Side-chain substitutions in a minibinder against UPF0225 protein BKD30_07585

Our starting design was a helical minibinder of 93 residues, modelled with its second and third helices lying against the strands of a bacterial target, UPF0225 protein BKD30_07585.

The starting design: NKKKEEKRKKLAEAIKKDTEKSEKLLNFLEKNGGEEISLEDLKKFIEKVEALMFDISNFIFKEAENIEEMKEYYKRASKVYKALEKILAKRLQ

The target: MSTESGRVAGSGPTASRPAGSRPAARACPCGSGAGYTECCGPLHDGGSAPTAEALMRSRYSAYALGLDAYLRDSWHPSTRPLAIELDDGTQWRRLQIVDVDRGGADDDVGVVEYRAGYRNPRGAAVLHERSRFRRENGRWLYVDGDMLT

Helix 2 made most of the contacts. Toward one end, the binder's E47 and E50 met a cluster of target arginines, R93, R94 and R119. In the middle, the binder's F54 lay across the strands, and farther along its S57, N58 and F61 gathered around target R115. From helix 3, Y81 rested against target G123 and A124.

All the structures and effects we will discuss came from calculation, and none was measured at the bench. Each round changed the best design so far and was judged against it.

1. The first round changed S to E at position 57, in helix 2, and computed binding went down. The serine had hydrogen-bonded to target R115, whereas the glutamate variant could not be placed on the target with confidence. An acid beside an arginine sounds attractive, but there may have been too little room for the longer side chain. We kept the starting design.

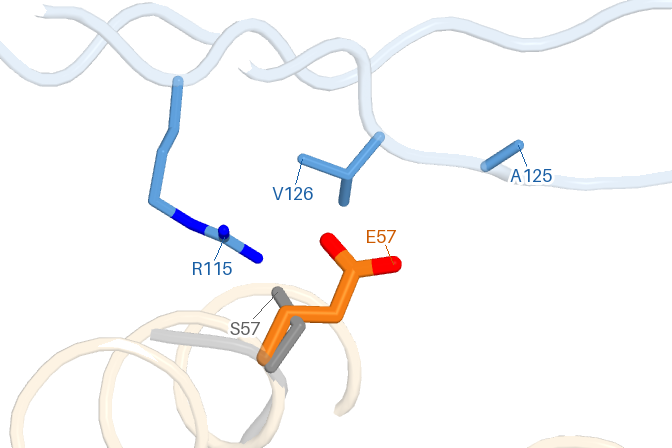
S to E at position 57, laid onto the earlier pose near target R115, A125 and V126, with the old side chain gray, the new one orange and target residues blue. These views use one predicted model apiece and draw its polar contacts as dashes; the text goes by what most predictions agree on, which may be fewer bonds.

2. Next came E to R at position 50, which the calculation disfavored. E50 had lain against target R93 and formed salt bridges with R93, R94 and R119. With arginine, no reliable pose emerged, plausibly because a positive charge now faced a positive cluster. The glutamate stayed.

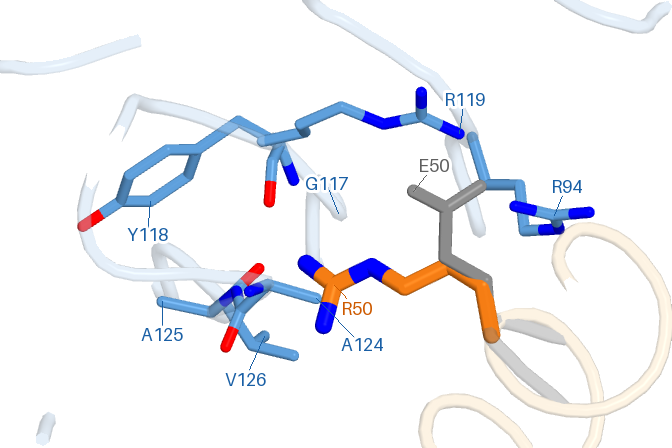
E to R at position 50, laid onto the earlier pose, with target residues including R94, R119 and A124.

3. With F to I at position 61, computed binding fell. This helix 2 phenylalanine had packed against target V98, R115 and H128, and the variant's placement was uncertain. Isoleucine is also hydrophobic, but it is shorter and branched, and probably could not cover the surface that a flat ring did. F61 was retained.

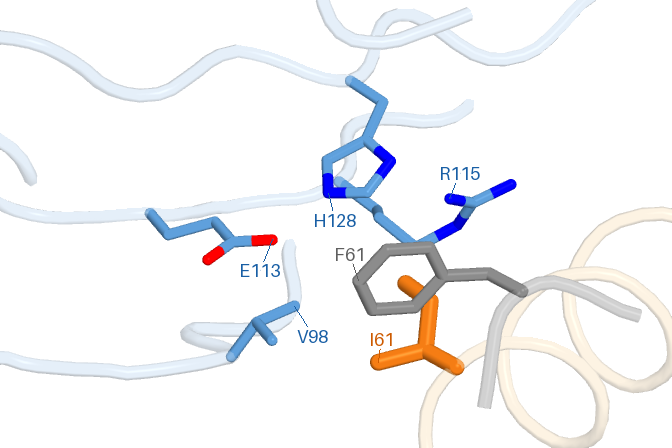
F to I at position 61, beside target V98, E113, R115 and H128.

4. The substitution S to V at position 57 was disfavored by the calculation. Valine lacks the hydroxyl that serine had offered to target R115, and the model settled on no trustworthy arrangement. Taken with the glutamate result, this suggested a site suited to something both small and polar, and the serine remained.

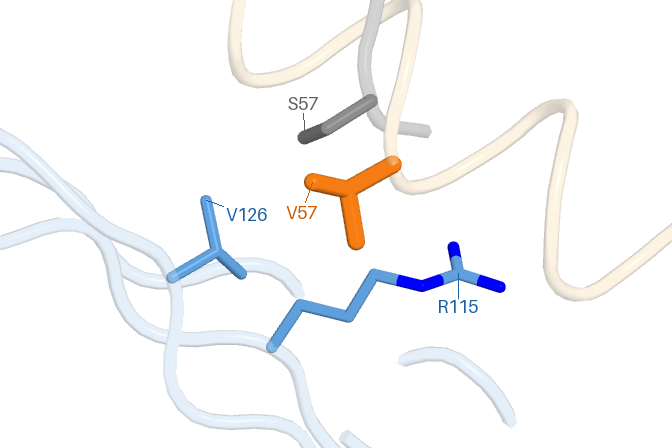
S to V at position 57, beside target R115 and V126.

5. This round combined M to Q at position 53 with S to E at position 57, and computed binding went down. In helix 2, M53 had only grazed target A124, while S57 had bonded to target R115. The pair gave no dependable pose and was set aside. Because E57 had already been disfavored alone, we learned little about the glutamine.

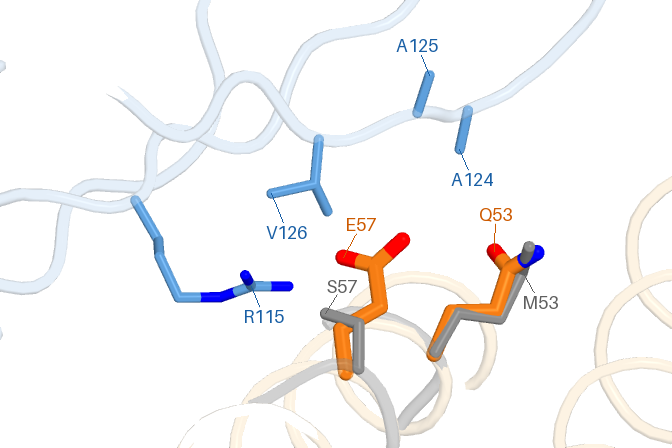
M to Q at position 53 and S to E at position 57, laid onto the earlier pose near target R115, A124, A125 and V126.

6. Changing N to Q at position 58 lowered computed binding. From helix 2, the asparagine had hydrogen-bonded to target Q96 and R115, and the variant's contacts could not be assigned with confidence. Glutamine carries the same amide one carbon farther out, so reach seemed to matter. The starting design was still the best design so far.

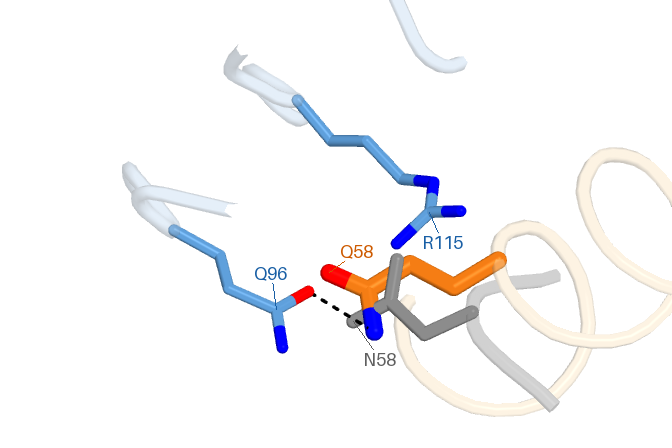
N to Q at position 58, beside target Q96 and R115.

7. Then came E to D at position 47, which the calculation favored. The glutamate had made a salt bridge with target R93 and a backbone hydrogen bond with R94. Aspartate formed salt bridges with both arginines, so the shorter side chain may have held the same charge in a more useful place. D47 was carried forward.

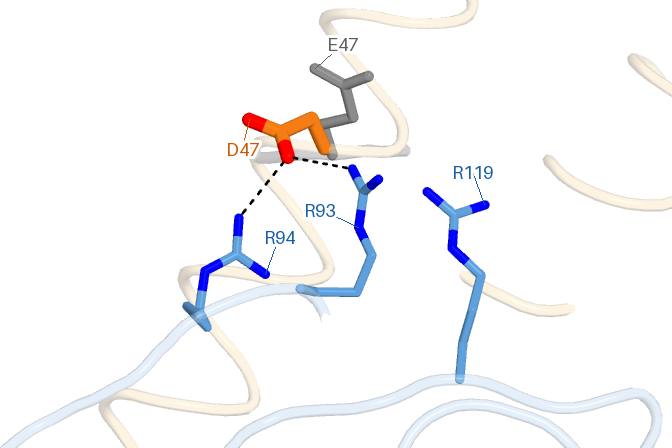
E to D at position 47, beside target R93, R94 and R119.

8. With E to Q at position 85, in helix 3, computed binding went up. E85 had formed a salt bridge with target R119, which the glutamine only brushed, while the binder's Y81 gained a hydrogen bond to that arginine. Perhaps removing the charge freed R119 to settle differently among its neighbors, outweighing the lost bridge. Q85 joined D47 in the best design so far.

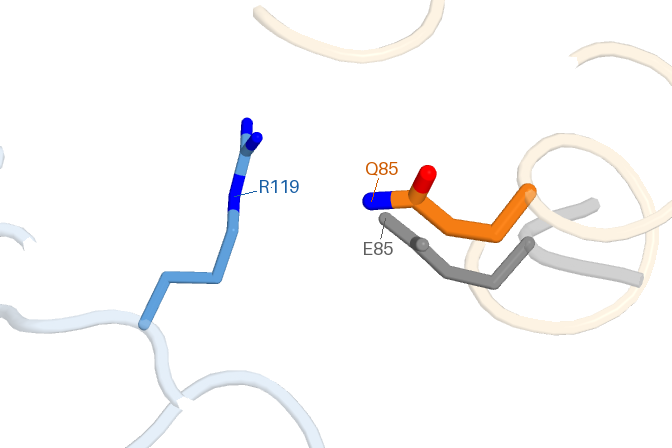
E to Q at position 85, beside target R119.

9. The substitution F to L at position 54 was strongly disfavored by the calculation. At the center of the interface, the ring had spread over target R94, L95, Q96, R115, A116, G117 and V126. The leucine variant had no convincing pose. A glycine leaves open space on the face of a strand, and leucine was probably too small to fill the area around G117. It was not kept.

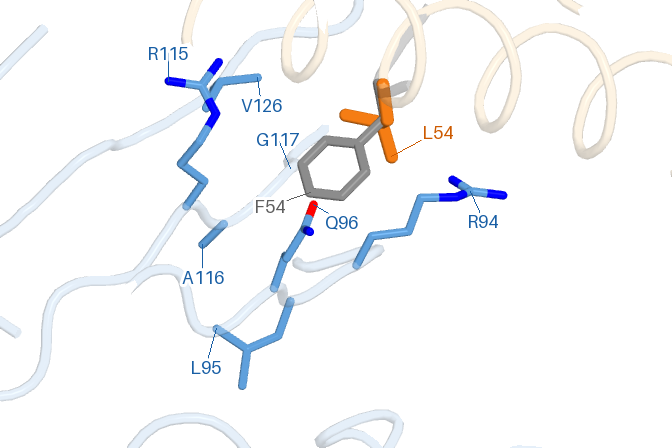
F to L at position 54, laid onto the earlier pose, with target residues including R94, Q96, R115, G117 and V126.

10. This round paired E to D at position 50 with F to H at position 61, and computed binding dropped sharply. E50 had bridged to target R93, R94 and R119, and F61 had covered target V98, R115 and H128. The variant could not be positioned reliably and was dropped. Aspartate may have fallen short of the arginines, or the smaller, more polar histidine may have packed poorly, but neither was tested alone.

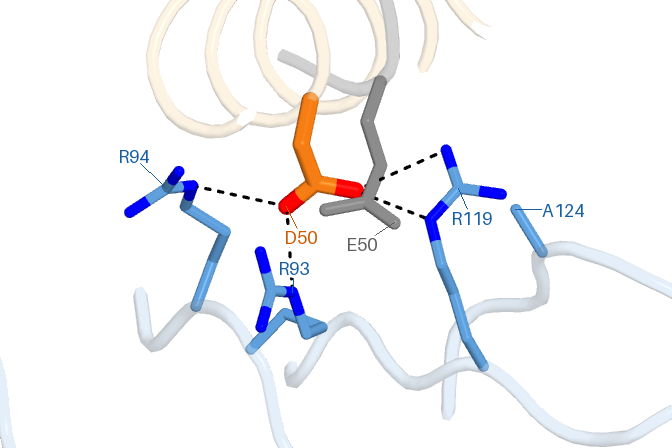
E to D at position 50, beside target R93, R94, R119 and A124.

11. Changing N to D at position 58 sent computed binding far down. In the best design so far, N58 hydrogen-bonded to target R115, and with aspartate no clear binding arrangement was found. The two side chains are nearly the same size, so the neutral amide, which can donate a hydrogen bond, seemed to matter as well as the length. We stayed with asparagine.

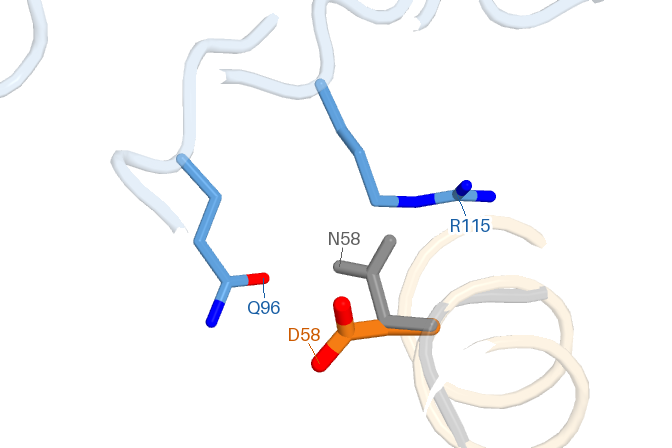
N to D at position 58, laid onto the earlier pose near target Q96 and R115.

12. Next was Y to M at position 81, in helix 3, and the calculation disfavored it. Tyrosine had hydrogen-bonded to target R119 and leaned on A124, whereas methionine packed against R119, G123 and A124 without that bond. Elsewhere, the binder's D47 traded its bonds with target R94 for a salt bridge with R119, and the binder's A51 lost touch with R94. The binder's M53 settled against target A124, and its Q85 bonded to the backbone of target N120. Losing the ring or its hydroxyl may have cost more than these gains returned, and Y81 stayed.

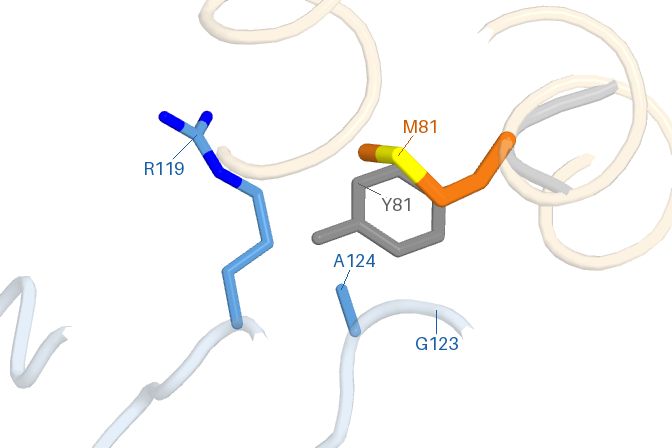
Y to M at position 81, with the old binder laid onto the new pose near target R119, G123 and A124.

13. Together, I to T at position 46 and F to W at position 54 were favored by the calculation. In helix 2, I46 had skimmed target R119, and threonine made no lasting contact. Tryptophan covered much the same target patch as phenylalanine: R94, Q96, R115, A116, G117 and V126, though no longer L95. The binder's D47, A51, M53 and Q85 changed contacts just as in the previous round, so those shifts alone could not explain the gain. The larger ring was a plausible cause, but its effect could not be separated from the threonine's. Both substitutions were carried forward.

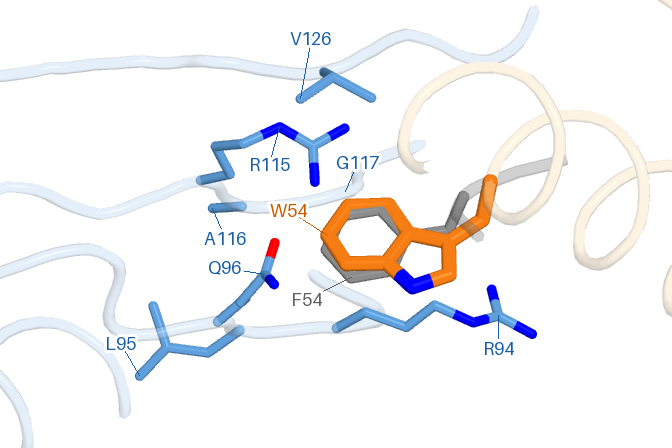
F to W at position 54, with target residues including R94, Q96, R115, G117 and V126.

14. With K to E at position 43, in helix 2, computed binding rose. Neither side chain held a steady contact with the target, so the contacts did not explain the result. One possibility was a longer-range attraction between a more negative binder and this arginine-rich surface. E43 became part of the best design so far.

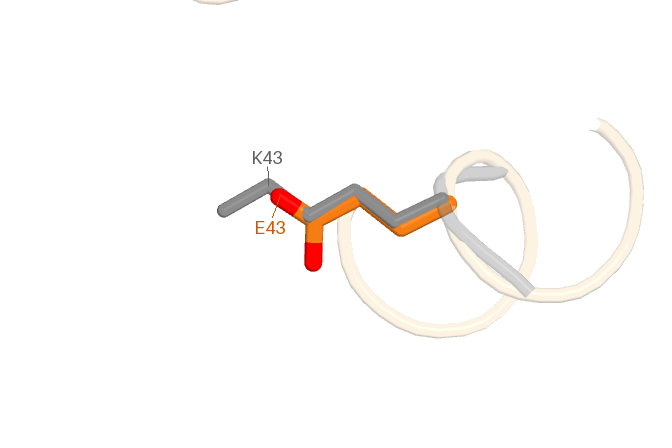
K to E at position 43, with no target residue close enough to be drawn.

15. This round combined D to Y at position 47 with K to L at position 62, and the calculation strongly disfavored it. In helix 2, D47 had formed salt bridges with target R93 and R119, while K62 had made only glancing contact with target Q96. No credible pose was obtained. Losing the acid seemed the likelier cause, although the pairing left that open, and neither substitution was kept.

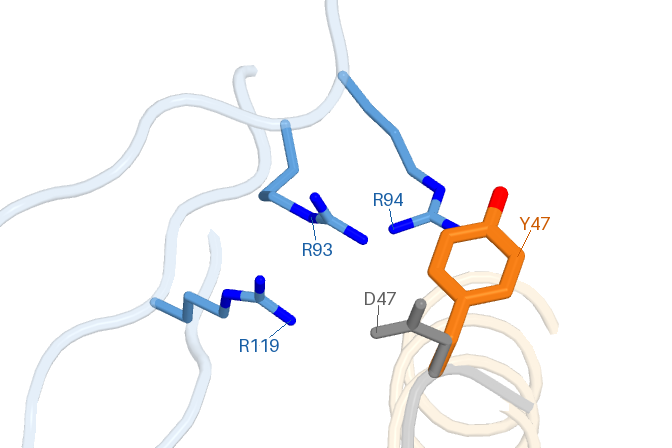
D to Y at position 47, laid onto the earlier pose near target R93, R94 and R119.

The best design overall came from round 14. It carried K to E at position 43, I to T at position 46, E to D at position 47, F to W at position 54 and E to Q at position 85. Its computed binding was far above that of the start, and its interface was predicted with confidence.

The final design: NKKKEEKRKKLAEAIKKDTEKSEKLLNFLEKNGGEEISLEDLEKFTDKVEALMWDISNFIFKEAENIEEMKEYYKRASKVYKALQKILAKRLQ

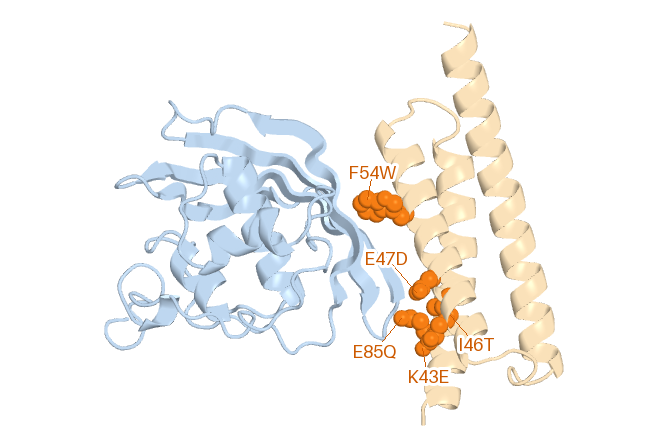
The whole final complex, with the target pale blue, the binder pale orange and the side chains that differ from the start shown as orange spheres.

So what did this target want from a binder? The predictions favored a helix with acids at one end, aspartate at 47 and glutamate at 50, facing target R93, R94 and R119. They favored a large aromatic at 54 over target G117 and V126, with tryptophan doing best in the company of T46. Around target R115, they preferred the short, neutral, polar S57 and N58 and the ring of F61. Tyrosine at 81 and glutamine at 85 supported the interface from helix 3, and glutamate at 43 helped without a steady contact.

The predictions argued against replacing the rings at 54, 61 or 81 with non-aromatic side chains, reversing the charge at 50, or enlarging 57 or 58. They also argued against putting an acid beside every arginine: at 57, 58 and 85, a neutral polar side chain gave better computed binding.